# Designing a nanobody against L-rhamnose mutarotase

Target, bacterial L-rhamnose mutarotase: METIALRMNLHPGQAAEYKRRHDEIWPELAYVLKQAGVSDYSIFLDEETHHLFAVLKRSENHGMDDIPENEVVRRWWDFMADIMETNADNSPVEIPLTKVFHLP

Starting nanobody, numbered sequentially along its chain: QVQLVESGGGMVQPGGSLRLSCAASGFTFSEFHMSWVRRAPGKGPEWVSTINPDGSAKNYADSVKGRFTISRDNAKNTLYLQMNSLKPEDTALYYCAAYDDEDKEFHWGQGTQVTVSS

The predicted pose of the binder on its target:
Amino acid sequence: METIALRMNLHPGQAAEYKRRHDEIWPELAYVLKQAGVSDYSIFLDEETHHLFAVLKRSENHGMDDIPENEVVRRWWDFMADIMETNADNSPVEIPLTKVFHLP
Amino acid sequence: QVQLVESGGGMVQPGGSLRLSCAASGFTFSEFHMSWVRRAPGKGPEWVSTINPDGSAKNYADSVKGRFTISRDNAKNTLYLQMNSLKPEDTALYYCAAYDDEDKEFHWGQGTQVTVSS
């Protein structure tokens, strides 16, 4: 298991809507993420900058590299694209974060 | 305890139809999202379809859209999958899954085999 983190960007004024959509996460998306070896997935919002910080654990044989090709994931990206910064294919703009400390 | 028992599988020729059932017990069936997931020989599991608690929203994988229909009968605690125009590619072990929206966890049946052979 490794912990990774990344930053995304939410459009201003969309904090409540972002939370609502994730509270109502599609069962098929939850399934796809769990099948890919993702666990302890939390997303934090800095309300001043509108930065989203995703922190998650993934297994050594994780399938996250295949997630961008998954039809459920692509439907979720299309669904979320109106409230956050995305690439041309509606994938979220993601900045990997460097792990600088871990206290077990 | 949660129990899900699938039935209705069998052998069928291409173009044929089957109706799968999933009998649920040990939980409040009408409060759960329900899904069908299949595993073809030598392949990983593939999501097929999901239906929300009251049956008002249904979603399908592109590979089955237009051919399969998910439904539920909350009075009978039963989930269904009507499979029409079956293809050899639909050959798989079909699982019923209950999704608990509060803890984000899945409960699974043991599966029913569907075999489509020419």

None of these binders has been made or tested, so every structure and outcome here is a computed prediction.

## Candidate 1: Y99R

Q: Would the Y99R variant be expected to bind more weakly than the starting baseline, or more strongly?

A: Far more weakly, most likely. In the binder's CDR3 loop, Y99 rests against target residues P27 and A30. With arginine there, no reliable binding pose emerges. A charged side chain probably suits this nonpolar helical patch much less than an aromatic ring does. The baseline keeps Y99.

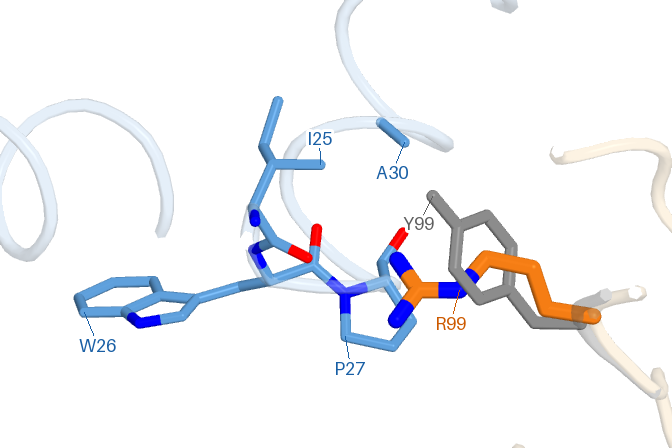
Y99R overlaid on the earlier pose, with the old side chain gray, the new one orange, and target residues I25, W26, P27 and A30 blue. The close-ups each come from a single predicted structure, whose polar contacts are dashed; some don't hold up in repeat predictions, and the text doesn't count them.

## Candidate 2: D101N

Q: Can you tell me whether D101N improves or worsens predicted binding?

A: It improves it. The CDR3 aspartate only grazes target D23, whereas asparagine forms a hydrogen bond to that residue's backbone. The amide supplies a donor that aspartate lacks, and shedding a negative charge near the target's acidic D23 and E24 may also help. D101N joins the baseline.

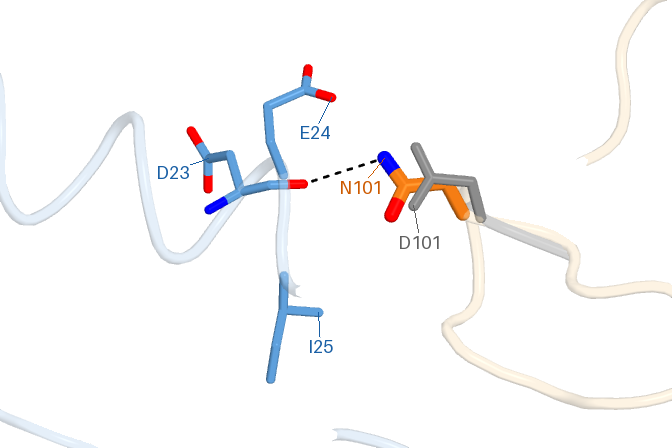
D101N beside target residues D23, E24 and I25.

## Candidate 3: Y99R with N101 in place

Q: Up, down or flat: how does Y99R affect the new baseline's predicted binding?

A: Sharply down. The ring's contacts with target P27 and A30 again give way to an uncertain pose. The hydrogen bond from binder N101 apparently cannot make up for the loss, and Y99 stays.

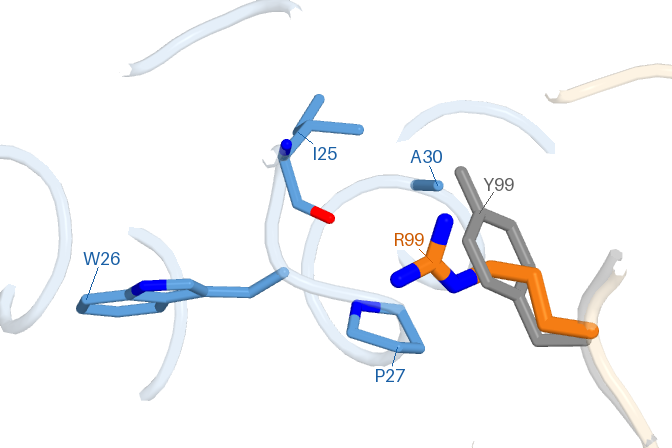
Y99R overlaid on the earlier pose, near target I25, W26, P27 and A30.

## Candidate 4: K104E

Q: Does K104E disrupt the binder's modelled association with the target?

A: Yes, severely. K104 in CDR3 lies against target I25, hydrogen-bonds to the backbone of target D23, and uses its own backbone to bond with target K34. The glutamate variant has no convincing placement. Its side chain cannot donate the bond to D23 and brings negative charge toward an acidic loop, either of which could hurt. K104 is retained.

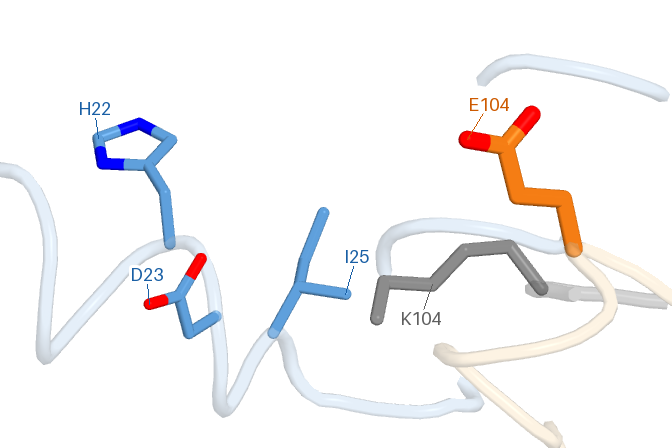
K104E with target residues H22, D23 and I25.

## Candidate 5: S35D

Q: Does S35D bring about stronger predicted binding than the baseline's?

A: No, predicted binding weakens greatly. Binder S35, in CDR1, only brushes target P27, yet aspartate leaves the complex without a dependable pose. So light a contact explains little, though a charge may be hard to accommodate close to the nonpolar proline. The serine stays.

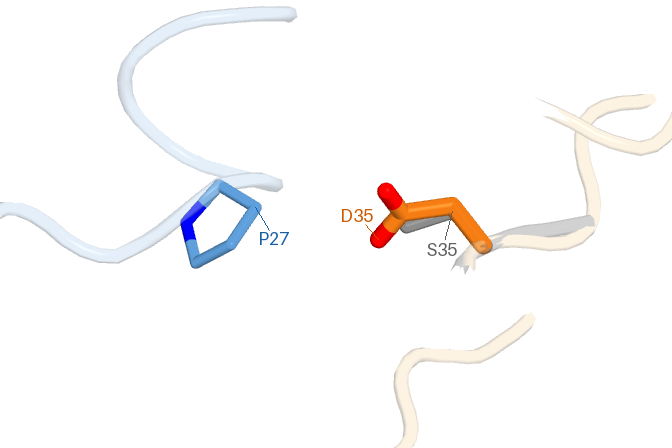
S35D overlaid on the earlier pose, next to target P27.

## Candidate 6: K58I

Q: Could you help me understand how K58I affects recognition of the target?

A: Recognition is predicted to improve. Neither lysine nor isoleucine at this CDR2 position keeps a lasting contact with the target. The mutation trades a flexible, positive side chain for a branched, nonpolar one, but the contacts do not explain the gain. The baseline now carries K58I and D101N.

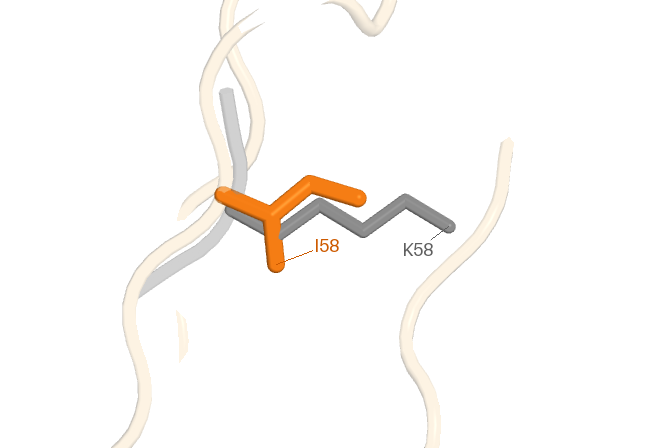
K58I, with no target residue near enough to draw.

## Candidate 7: N59Y, Y99F and K104S

Q: Would a variant with N59Y, Y99F and K104S bind more weakly than the baseline, or more strongly?

A: Much more weakly, by prediction. Binder F99 still covers target P27 and A30. In CDR2, N59 skims target E28 and R75, while Y59 skims only E28. Binder S104 keeps the backbone bond to target K34 but loses lysine's hold on D23 and I25.

The framework also loses contacts: V37 with target Y31, W47 with target V72, and the D62 backbone bond to target E71. Shortening residue 104 is a plausible cause, but the mutations cannot be judged separately. None is kept.

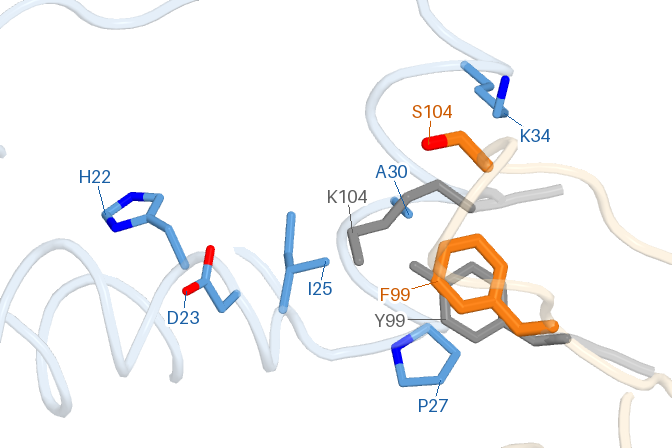
Y99F and K104S among target H22, D23, I25, P27, A30 and K34.

## Candidate 8: F32Y, Y99W and D100V

Q: Do F32Y, Y99W and D100V together improve or worsen computed binding?

A: They worsen it. Binder W99 meets target P27 and A30 just as tyrosine does. Position 32 in CDR1 gains a hydroxyl and position 100 in CDR3 loses a charge, but neither engages the target consistently, before or after. The contacts leave the decline unexplained, and no single mutation can be blamed. The baseline stands.

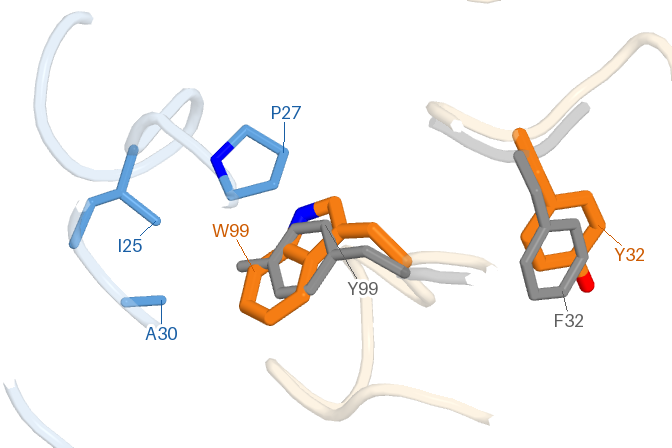
Y99W and F32Y, shown with target I25, P27 and A30.

## Candidate 9: T50N

Q: Does T50N send predicted binding up, send it down, or leave it flat?

A: Down, by a wide margin. T50 in CDR2 sits against target P27 and hydrogen-bonds to target E28, while the asparagine variant yields no trustworthy pose. Threonine offers a methyl and a hydroxyl on one compact side chain, a pairing that the longer amide probably cannot imitate. T50 remains.

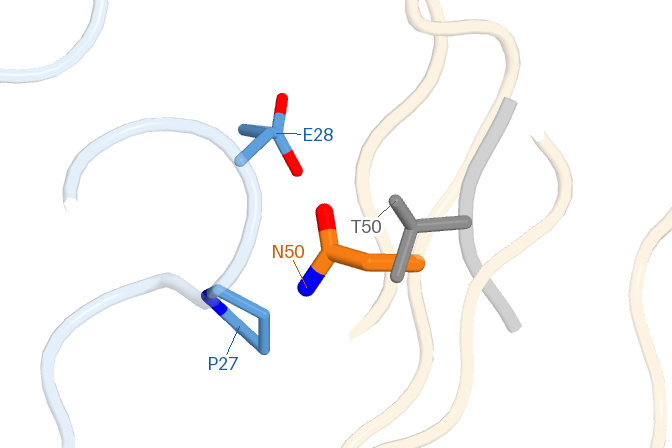
T50N beside target P27 and E28.

## Candidate 10: T50E

Q: Is T50E expected to disrupt association with the target?

A: Yes, badly. Threonine's contacts with target P27 and E28 give way to a complex that cannot be placed with any certainty. Glutamate is probably too long for this spot, and it would set a negative charge beside that of E28. The baseline is unchanged.

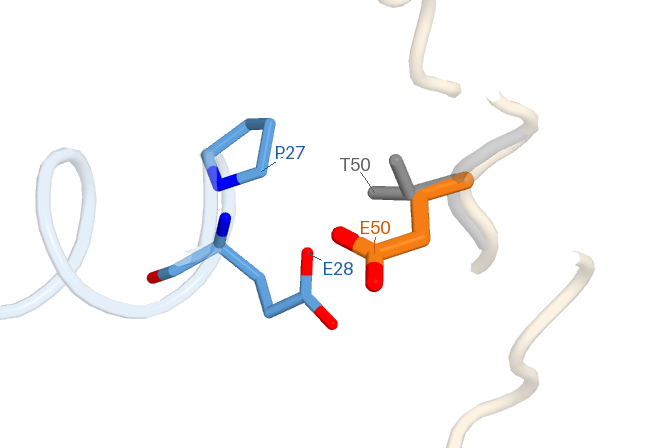
T50E overlaid on the earlier pose, with target P27 and E28.

## Candidate 11: E31D, I58T and Y99W

Q: Do E31D, I58T and Y99W produce stronger binding than the baseline's?

A: Yes, stronger binding is predicted. Binder positions 31 (CDR1) and 58 (CDR2) have no persistent target partner in either form, and W99 takes over tyrosine's place on target P27 and A30. Elsewhere, binder N59 gains hydrogen bonds to target E28 and R75, while binder F106 loses touch with target A30 and K34.

The larger ring or the new bonds may account for the gain. However, Y99W also appears in the poorer candidate 8, so the credit belongs to the combination. All three mutations enter the baseline.

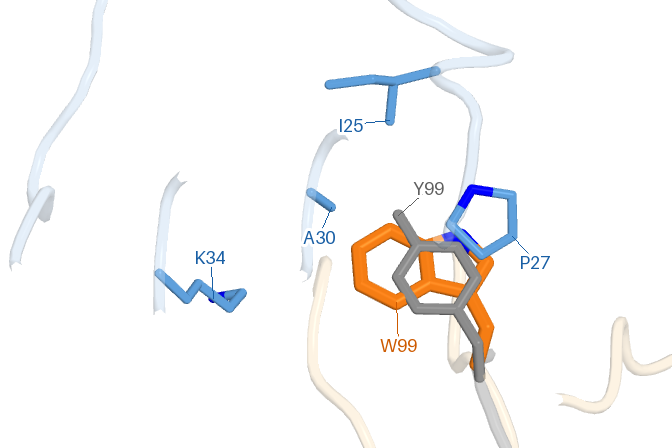
Y99W with target I25, P27, A30 and K34.

## Candidate 12: F106Q

Q: What effect does F106Q have on how well the binder recognises the target?

A: Modelled recognition suffers heavily. F106 in CDR3 nestles against target P27 and Y31, and with glutamine no credible pose is found. A flexible polar amide is probably a poor substitute for a flat hydrophobic face against those rings. F106 is kept.

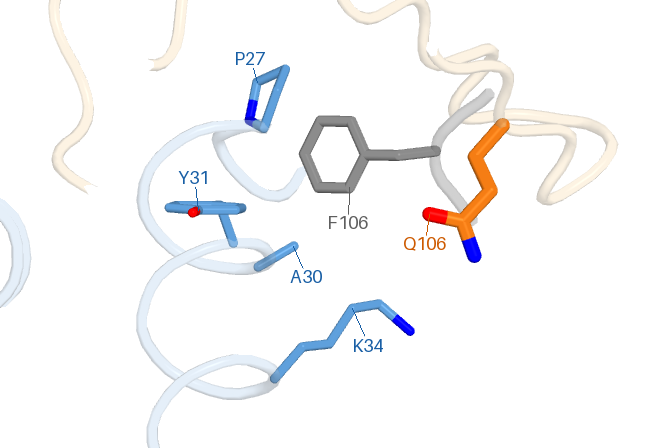
F106Q overlaid on the earlier pose, near target P27, A30, Y31 and K34.

## Candidate 13: H33W, D100S and K104Y

Q: Would H33W, D100S and K104Y make binding weaker than the baseline's, or stronger?

A: Far weaker is the prediction. In CDR1, W33 preserves histidine's contact with target P27, and binder position 100 still has no regular partner. Y104 merely grazes target K34, giving up lysine's hydrogen bonds and its contact with target I25. The salt bridge from binder E105 to target K34 also disappears, and target Y31 meets binder P45 in place of V37.

As in candidate 7, suspicion falls on losing K104, though the other mutations may contribute. The set is discarded.

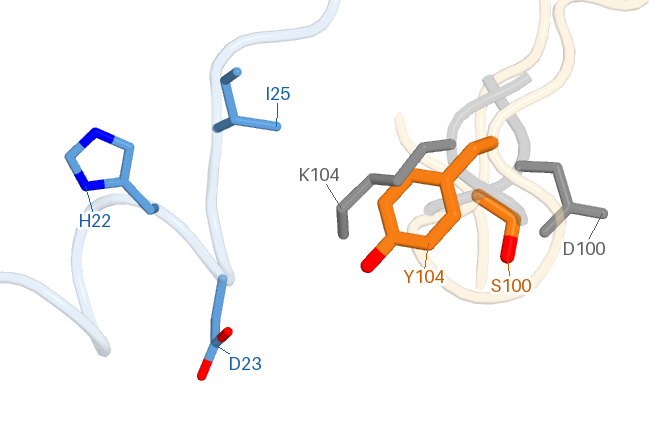
K104Y and D100S near target H22, D23 and I25.

## Candidate 14: N101F

Q: Can you say whether N101F makes predicted binding better or worse?

A: Much worse. Phenylalanine leans on target E24 but forfeits asparagine's bond to the target's D23 backbone. Binder K104 also loses its contacts with D23 and I25, although binder W99 now reaches target K34. The added packing seems a poor trade for the polar bonds along this loop. N101 stays.

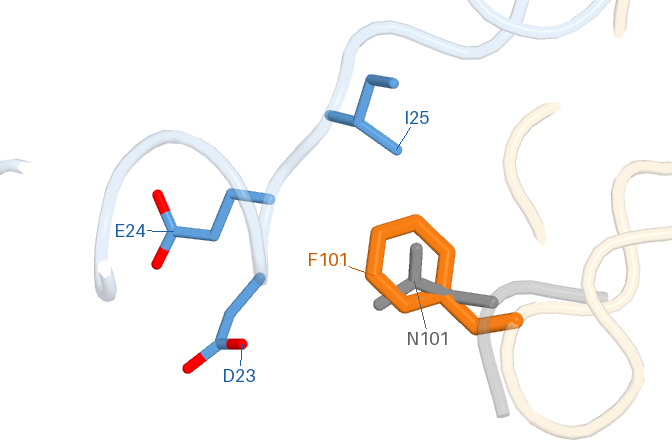
N101F beside target D23, E24 and I25.

## Candidate 15: T50E with D31, T58 and W99 in place

Q: Up, down or flat: where does T50E take this baseline's computed binding?

A: Steeply down. This time a pose is available, and it shows binder E50 pressed against the like-charged target E28, without threonine's hydrogen bond or its contact with target P27. Binder N59 loses its bonds to target E28 and R75, and binder W47 parts from target V72. Charge repulsion and extra length probably disturb the whole neighbourhood. The baseline keeps T50.

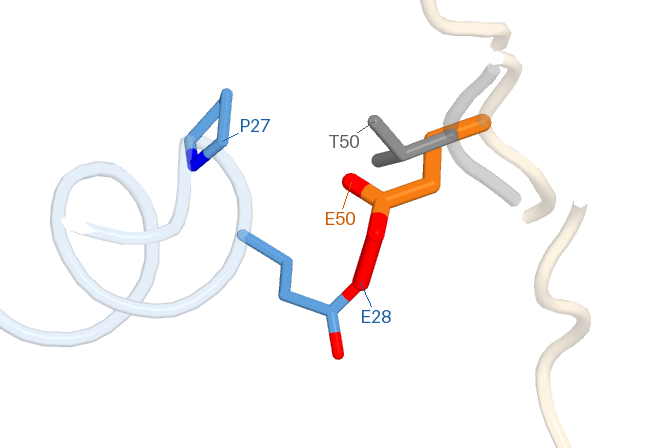
T50E next to target P27 and E28.

## Candidate 16: F106Y

Q: Does F106Y disrupt the predicted association?

A: Yes, though less than F106Q does. Tyrosine maintains phenylalanine's contacts with target P27 and Y31, but binder T50 slips off P27. The ring seems to preserve much of the fit, while the added hydroxyl may shift the packing nearby. The mutation is not adopted.

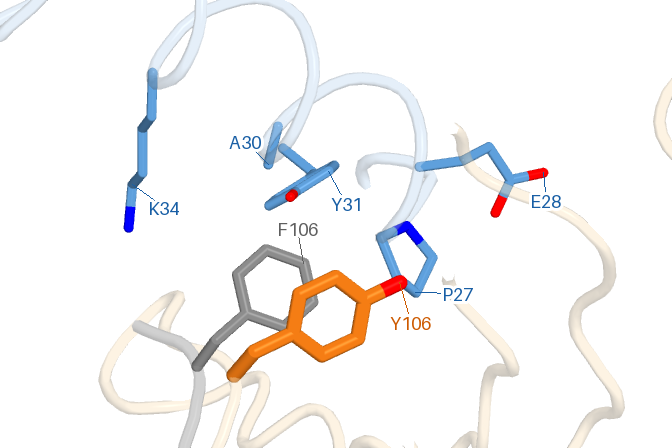
F106Y among target P27, E28, A30, Y31 and K34.

## The final design

The best design is candidate 11, which is predicted to bind far better than the starting nanobody. It differs from the start by E31D, K58T, Y99W and D101N.

Final sequence: QVQLVESGGGMVQPGGSLRLSCAASGFTFSDFHMSWVRRAPGKGPEWVSTINPDGSATNYADSVKGRFTISRDNAKNTLYLQMNSLKPEDTALYYCAAWDNEDKEFHWGQGTQVTVSS

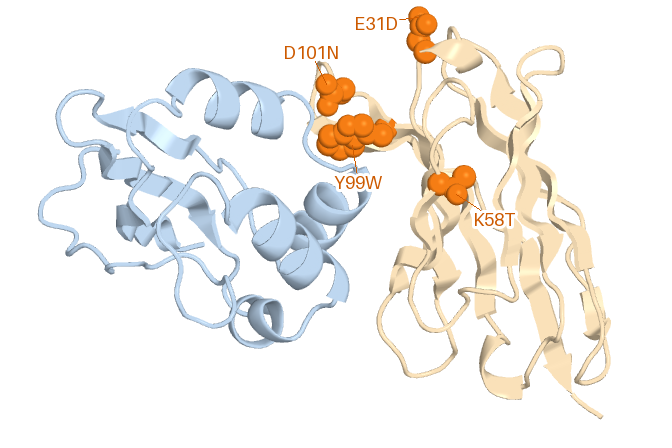
The whole final complex, with the target pale blue, the binder pale orange, and the side chains that differ from the start as orange spheres.

## What this target wants from a binder

The predictions favor aromatic side chains on the target's helical patch of P27, A30 and Y31. That means tryptophan or tyrosine at binder position 99 and phenylalanine at 106, with binder H33, V37, W47 and W108 completing the packing.

Around this patch, they favor well-placed hydrogen bonds. Binder N101 and K104 donate to the backbone of target D23, and a compact threonine at binder position 50 serves both target P27 and E28. In the final model, binder N59 also bonds to target E28 and R75, while binder E105 and D62 form salt bridges with target K34 and R75, respectively. An uncharged residue at binder position 58 appears preferable to lysine, for reasons the contacts do not reveal.

On the binder, the predictions argue against arginine at 99, aspartate at 35, longer polar or acidic residues at 50, phenylalanine at 101, added polarity at 106, and giving up the lysine at 104.